The target is a bacterial metal-dependent hydrolase.

Target sequence: MTAWRDKDEFKARVLEWADKLGVKAHSLSVRPMRRKWASCSTAGNLSFNSELLDLNRELGDYVIVHELLHFHAPNHGKLWKSLMRAHLGDYEVQADRLPVLGESTTPGQPPPKKHPNRSAS

Starting nanobody, numbered sequentially along the chain: EVQLVESGGGLVQPGGSLRLSCAASGFPVDVYIMSWVRQAPGKGLEWIGRIYQDGSTNYNPSLKSLVTISRDNSKNTLYLQMNSLRAEDTATYYCARVRNRDLRPIYWGQGTTVTVSS

Modelled complex:
Amino acid sequence: MTAWRDKDEFKARVLEWADKLGVKAHSLSVRPMRRKWASCSTAGNLSFNSELLDLNRELGDYVIVHELLHFHAPNHGKLWKSLMRAHLGDYEVQADRLPVLGESTTPGQPPPKKHPNRSAS
Amino acid sequence: EVQLVESGGGLVQPGGSLRLSCAASGFPVDVYIMSWVRQAPGKGLEWIGRIYQDGSTNYNPSLKSLVTISRDNSKNTLYLQMNSLRAEDTATYYCARVRNRDLRPIYWGQGTTVTVSS
């Protein structure tokens, strides 16, 4: 099983990458976010979408390194791309695999309920 | 946008076999835990099994010998193979995308109906 266990595991991975990349964030949170997988304020406050916990590890690492490298390279120019490739190799494969956000507002139809004794979804 | 579309249901004779498909869009099918669930007429939901991101599977013990979950990542499609079908396997079959922390389905398809009858 290659899924993330909980927020604490994900945060530990963020800190591991931050140490490797020579980056220190002001704060770190994992929380529900509607339109972004991650964000970083100008003050260095990192937020990661808690929906990342449902993805595989490779996509989680991609999003983590993507955000952390903006401490060194504020745009997606040649420096950022070079650093991404140095740390993740062919990172563009992962970029293409990120799910579309906003899916929590247009889910498939839930199965109809027939009894009062239902399981929680 | 996220969509899950089940297909392959229909009328099948007892003892027969059937493969259901679940076409996913808006995400690669192998980046989430995916599950199959069924609901027989007048009954509650019954979990069939799940496939993890690494391709490993876990099944409802009562169905384990009769079902196989697989996927084809190039078609972004999940499959449910069912064998030795009986009348009690008549149900609407759903695929679902699962939340890791509690393994609960969060998104379902519309379902595909299987009727096992002579």

All structures and outcomes here are computed predictions, not measurements, and real binding may differ.

After p.Pro28Phe, the binder is predicted to bind tighter. This CDR1 position rests against target Arg97 both before and after the swap, and the aromatic ring probably offers the arginine a broader surface than proline does. Binder Val31 also picks up target Leu55, while binder Tyr107 leaves target Ser104. This design becomes the baseline.

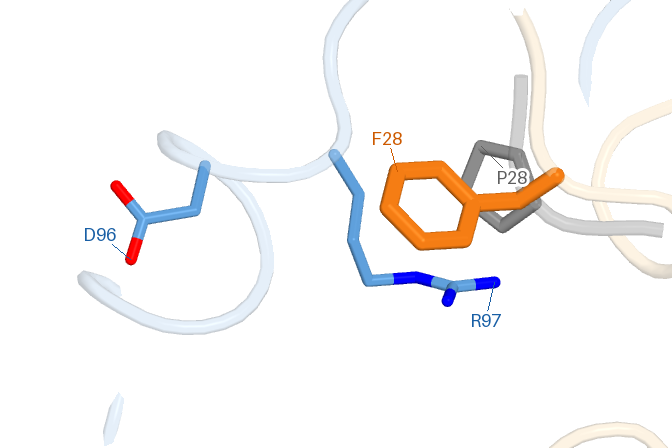
The p.Pro28Phe swap beside target Asp96 and Arg97, with the old side chain gray, the new one orange and target residues blue. Only one of the repeated predictions is pictured each time, with dashes for its possible hydrogen bonds; only those that persist from model to model count as bonds in the text.

Carrying p.Gln53Glu + p.Asn100Gln + p.Leu103Gly + p.Pro105Tyr, the binder is severely impaired in predicted binding relative to the baseline, and cannot be placed reliably. In the baseline, binder Gln53 (CDR2) and Asn100 (CDR3) both hydrogen-bond to target Asp54. An added acid or a longer amide might upset that arrangement, but the four swaps cannot be separated here.

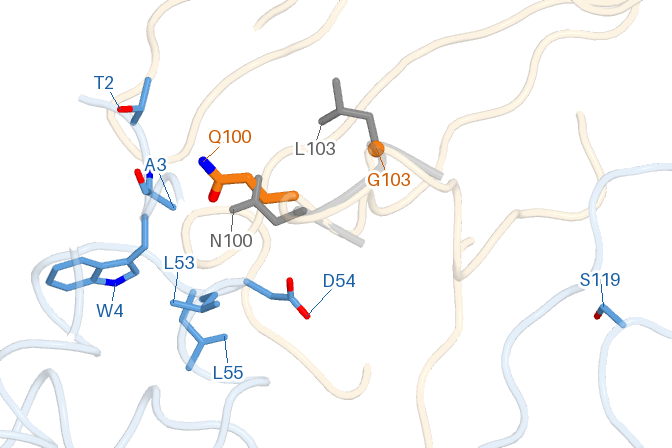
The p.Asn100Gln and p.Leu103Gly swaps, with target Trp4, Leu53, Asp54 and Ser119.

With p.Leu103Gly alone, computed binding comes out about equal to the baseline, which stays. The CDR3 leucine only grazes target Ala120, and glycine makes no lasting contact, though the binder shifts. The previous loss therefore probably involves the other swaps.

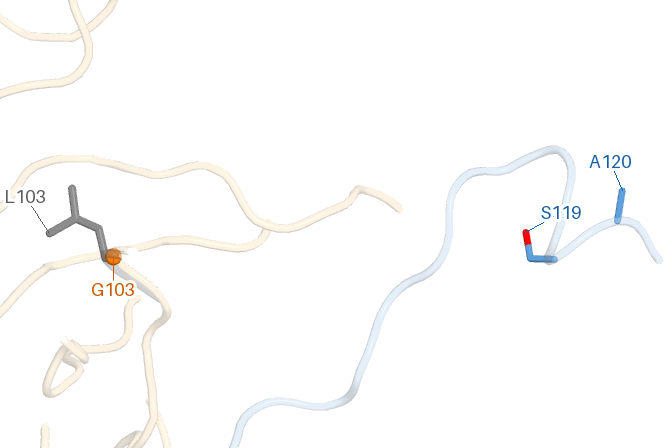
The p.Leu103Gly swap near target Ser119 and Ala120.

After p.Phe28Tyr, the binder is expected to bind as before. Its position shifts, but either ring lies against target Arg97, so the hydroxyl seems to add nothing. The baseline keeps phenylalanine.

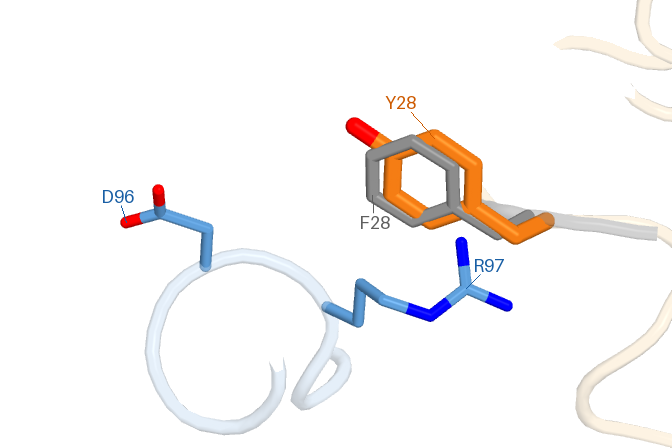
The p.Phe28Tyr swap beside target Asp96 and Arg97.

Carrying p.Arg101Tyr + p.Leu103Trp, the binder falls below the baseline in modelled binding. The original CDR3 residues only brush target Asp54 and Ala120, respectively. Two bulky rings may be hard to accommodate, but the design's placement is uncertain and the contacts do not explain the loss.

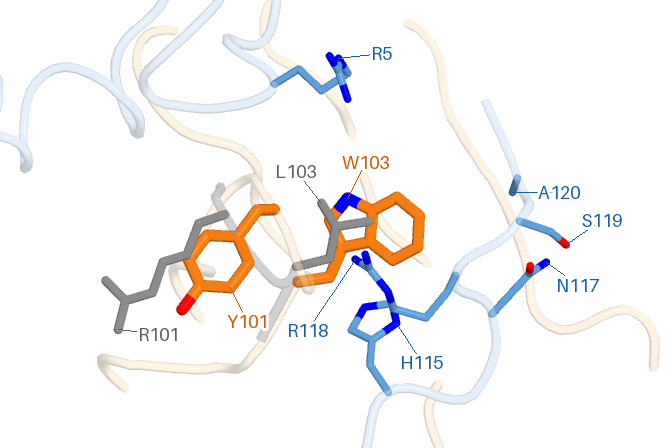
The p.Arg101Tyr and p.Leu103Trp swaps, with target Arg5, Arg118 and Ala120.

With p.Tyr52Leu + p.Asn100Ile, predicted binding comes out weaker than the baseline's, with no dependable binding mode. Binder Tyr52 in CDR2 ordinarily touches target Met1, while binder Asn100 hydrogen-bonds to the backbone of target Leu53. An isoleucine side chain cannot make that bond, which may account for part of the loss.

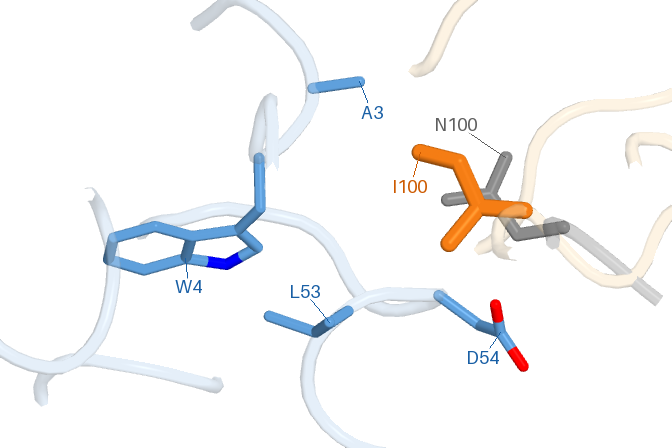
The p.Asn100Ile swap among target Trp4, Leu53 and Asp54.

After p.Val31Ser + p.Pro105Thr, the binder is predicted to bind far more loosely, and its position is unresolved. In the baseline, CDR1 Val31 nestles against target Leu55 and Leu59 and shares a backbone hydrogen bond with target Asn56; CDR3 Pro105 meets target Arg118. A small, polar serine would plausibly cover those leucines poorly.

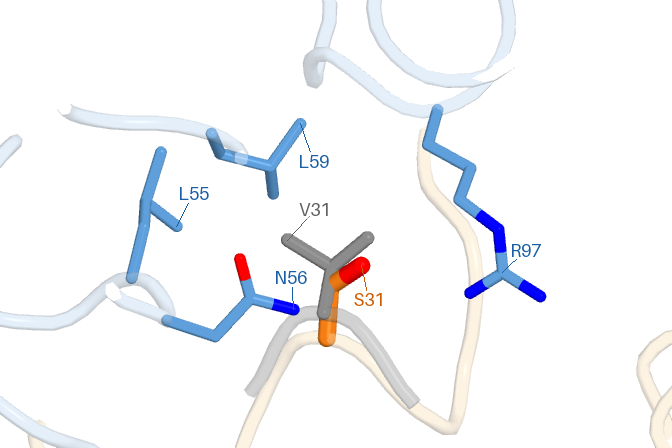
The p.Val31Ser swap beside target Leu55, Asn56 and Leu59.

Carrying p.Val31Asp + p.Tyr52Met, the binder has much poorer computed binding than the baseline and finds no convincing fit. Pressing a carboxylate against the target's two leucines should be costly, because it sheds water without gaining a countercharge. Replacing the binder's Tyr52 ring at target Met1 may also contribute.

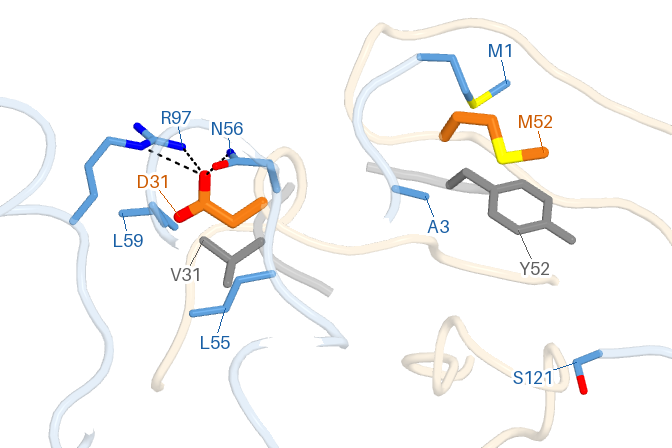
The p.Val31Asp and p.Tyr52Met swaps, with target Met1, Leu55 and Leu59.

With p.Gln53Tyr, modelled binding is roughly level with the baseline. Tyrosine preserves glutamine's hydrogen bond to the target Asp54 backbone and its contact with Asn56, and also reaches target Ala3 and Leu55. Binder Val31 loses its own contact with that leucine, perhaps cancelling any gain. Glutamine stays.

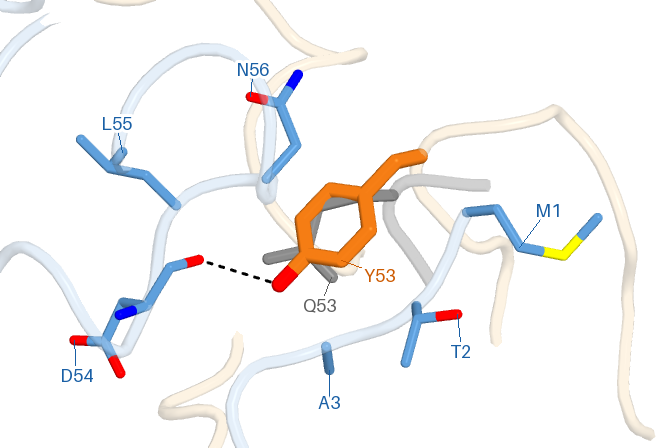
The p.Gln53Tyr swap among target Ala3, Asp54, Leu55 and Asn56.

After p.Gln53Ser + p.Asp54Ser + p.Arg99Lys + p.Tyr107Gln, the binder is expected to bind much more loosely, with no settled orientation. In the baseline, the binder's Asp54 (CDR2) touches target Thr2, its Arg99 (CDR3) skims target Asp54, and its Tyr107 (CDR3) lies along target Thr105, Thr106 and Pro107. Serine may be too short to keep binder Gln53's hydrogen bond, though any of these swaps could matter.

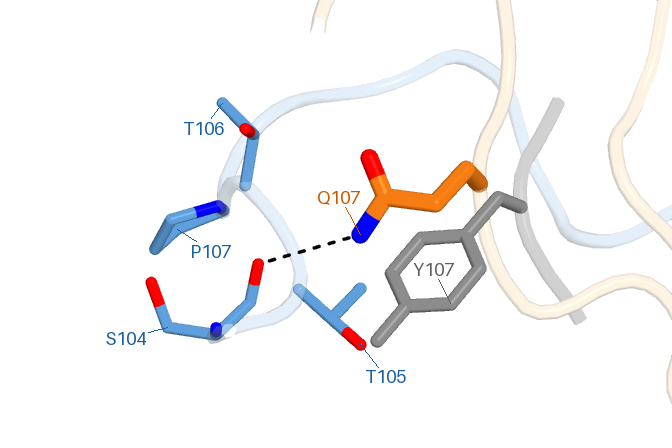
The p.Tyr107Gln swap alongside target Thr105, Thr106 and Pro107.

Carrying p.Arg50Ser + p.Asp54Tyr + p.Arg101Leu + p.Leu103Gly, the binder improves in predicted binding and becomes the new baseline. Where the aspartate meets only target Thr2, binder Tyr54 lies against target Met1 and Glu58 and hydrogen-bonds to Glu58 and the Arg57 backbone. A neutral hydrogen-bond donor plausibly suits that glutamate better than another acid does. The other three positions, 50 in CDR2 and the two in CDR3, make little contact before or after. The binder also shifts: its Arg99 forms a salt bridge with target Asp54, its Tyr107 bonds to the target Glu103 backbone, and its framework Tyr94 leaves target Pro111.

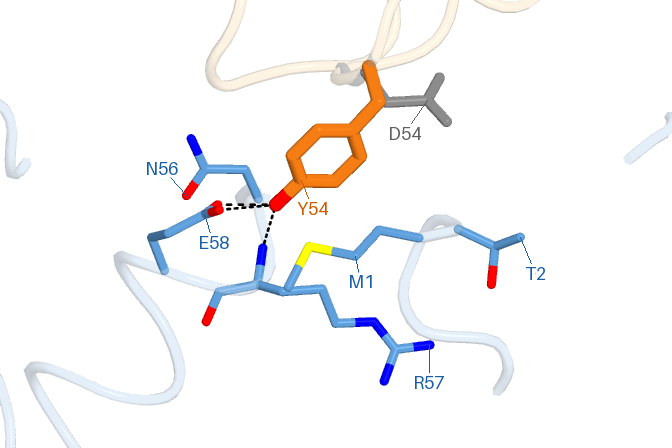
The p.Asp54Tyr swap beside target Met1, Arg57 and Glu58.

With p.Tyr54Asp + p.Leu101Arg, computed binding comes out weaker than the new baseline's. The restored aspartate touches target Met1 and Thr2 but lacks the bonds to Arg57 and Glu58. The arginine has no stable partner, whereas leucine brushes target Arg5, Asp6 and Leu53. The binder's Arg99 salt bridge and Tyr107 hydrogen bond disappear too. This reversal suggests that binder Tyr54, Leu101 or both contribute to the preceding gain.

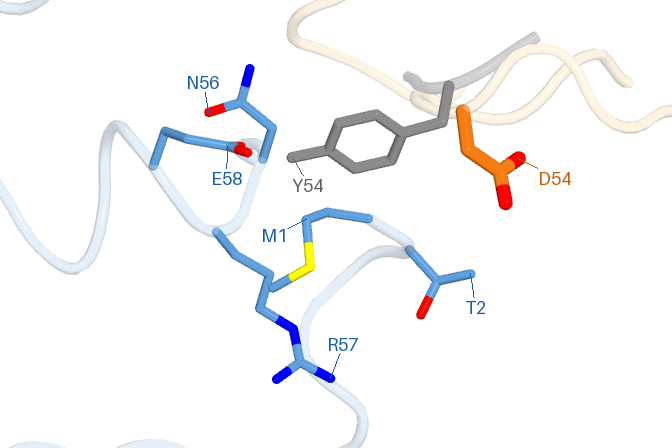
The p.Tyr54Asp swap beside target Met1, Thr2 and Glu58.

After p.Gly26Trp + p.Val31Glu, the binder is predicted to bind far more loosely, with no trustworthy placement. CDR1 Gly26 only grazes target Glu103, whereas the glutamate would again bring charge to target Leu55 and Leu59. That fits the other polar replacements of binder Val31, although none is tested alone.

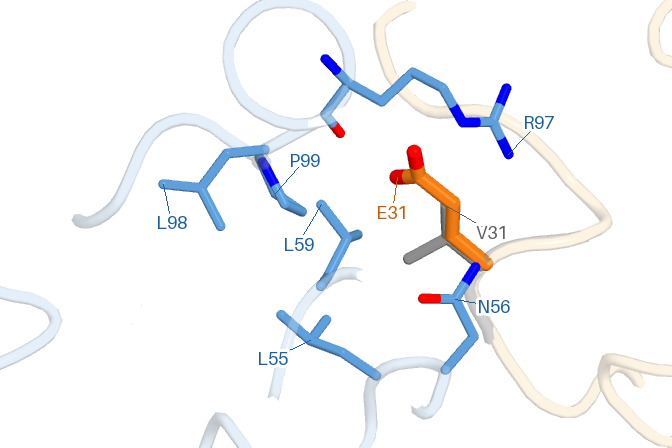
The p.Val31Glu swap overlaid on the baseline's pose, near target Leu55, Asn56 and Leu59.

Carrying p.Ile33Leu + p.Arg99Pro, the binder is greatly impaired in modelled binding against the baseline, and the complex is poorly defined. CDR1 Ile33 scarcely reaches target Ala3 and Asp54, but binder Arg99 supplies the salt bridge to that aspartate. Proline removes the charge and may also distort CDR3.

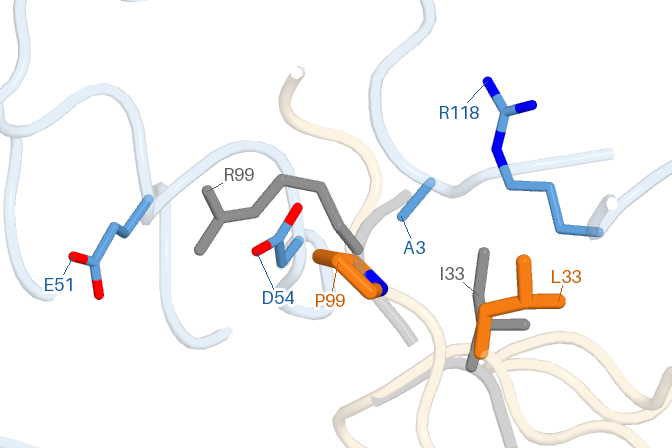
The p.Ile33Leu and p.Arg99Pro swaps, with target Ala3, Glu51 and Asp54.

With p.Phe28Leu + p.Ile33Val + p.Arg99Trp + p.Asn100Asp, predicted binding comes out far weaker than the baseline's, and no clear arrangement emerges. The baseline's Asn100 hydrogen-bonds to the backbones of target Trp4 and Leu53. Aspartate lacks its amide donor and would put negative charge beside target Asp54 just as the arginine is removed. Losing the ring at target Arg97 could add to the cost.

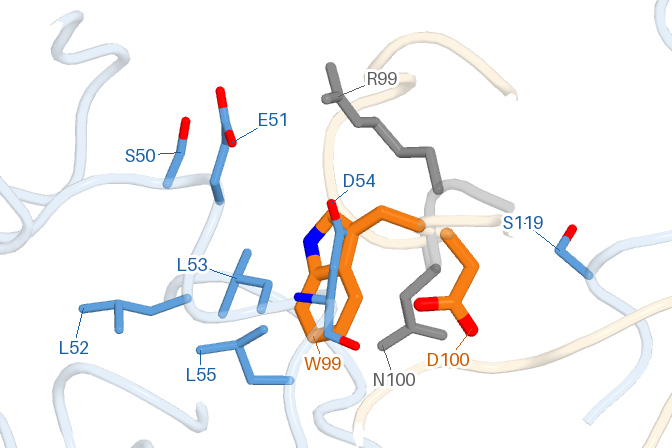
The p.Arg99Trp and p.Asn100Asp swaps overlaid on the baseline's pose, near target Glu51, Leu53 and Asp54.

After p.Phe28Tyr + p.Gln53Asn + p.Tyr54Asp + p.Pro105Tyr, the binder is expected to bind much more loosely, and its docking is uncertain. Since p.Phe28Tyr alone is neutral on an earlier baseline, suspicion falls on the rest. They shorten the amide reaching target Asp54, remove the ring at target Glu58 and replace a proline now resting on target Pro112.

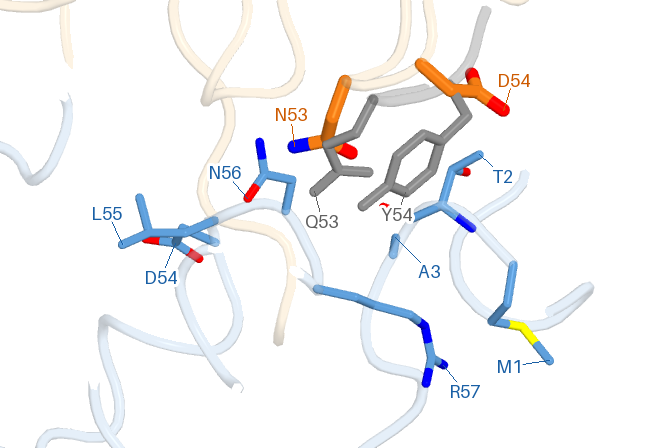
The p.Gln53Asn and p.Tyr54Asp swaps, with target Met1, Asp54, Asn56 and Arg57.

Carrying p.Tyr52His + p.Tyr107Ile, the binder is greatly improved in predicted binding and replaces the baseline. The outgoing Tyr52 hydrogen-bonds to the target Ala120 backbone, whereas histidine holds no persistent contact. Binder Ile107 keeps target Thr105 but gives up tyrosine's contact with Ser104 and its bond to Glu103. Elsewhere, binder Val2 gains target Glu103 and binder Tyr54 gains target Thr2. These contacts do not readily explain so large a gain; perhaps smaller side chains let the binder seat better, but neither swap is isolated.

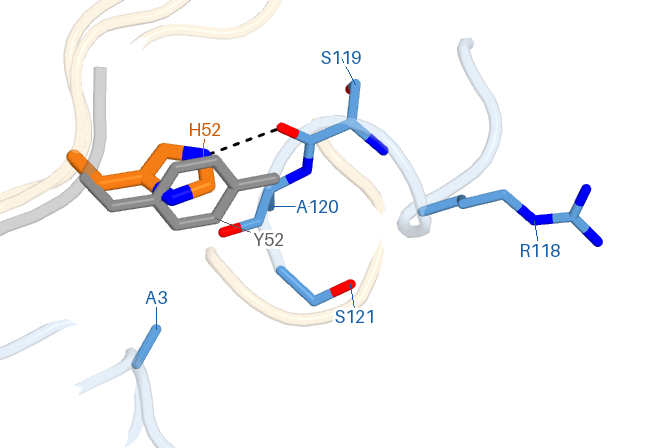
The p.Tyr52His swap, with target Ala3, Ala120 and Ser121.

That design is the best overall, with a confidently modelled interface and predicted binding far better than at the start. It carries p.Pro28Phe + p.Arg50Ser + p.Tyr52His + p.Asp54Tyr + p.Arg101Leu + p.Leu103Gly + p.Tyr107Ile.

Final sequence: EVQLVESGGGLVQPGGSLRLSCAASGFFVDVYIMSWVRQAPGKGLEWIGSIHQYGSTNYNPSLKSLVTISRDNSKNTLYLQMNSLRAEDTATYYCARVRNLDGRPIIWGQGTTVTVSS

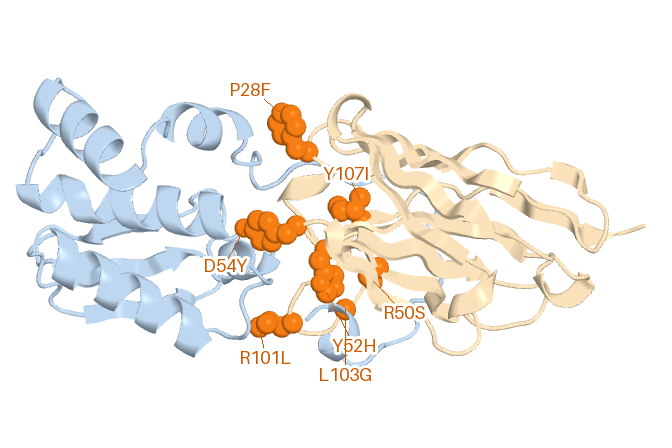
The whole final complex, with the target pale blue, the binder pale orange and side chains that differ from the start as orange spheres.

The predictions favor a binder centred on the target stretch from Leu53 to Leu59. In CDR1, that means an aromatic ring at position 28 against target Arg97, which also pairs with binder Asp30, and a compact hydrophobic Val31 on target Leu55 and Leu59. In CDR2, glutamine or tyrosine at 53 can bond to the target Asp54 backbone, and tyrosine at 54 reaches target Arg57 and Glu58. In CDR3, Arg99 complements the charge of target Asp54, binder Asn100 bonds to the nearby backbone, and binder Leu101 rests on target Asp6 and Leu53. Histidine at binder position 52 and isoleucine at 107 are favored as a pair, for reasons that remain unclear.

The predictions disfavor designs with polar or acidic residues at binder position 31, acids at 53, 54 or 100, or any tested replacement of Arg99 or Asn100, although all of that evidence comes from combined swaps.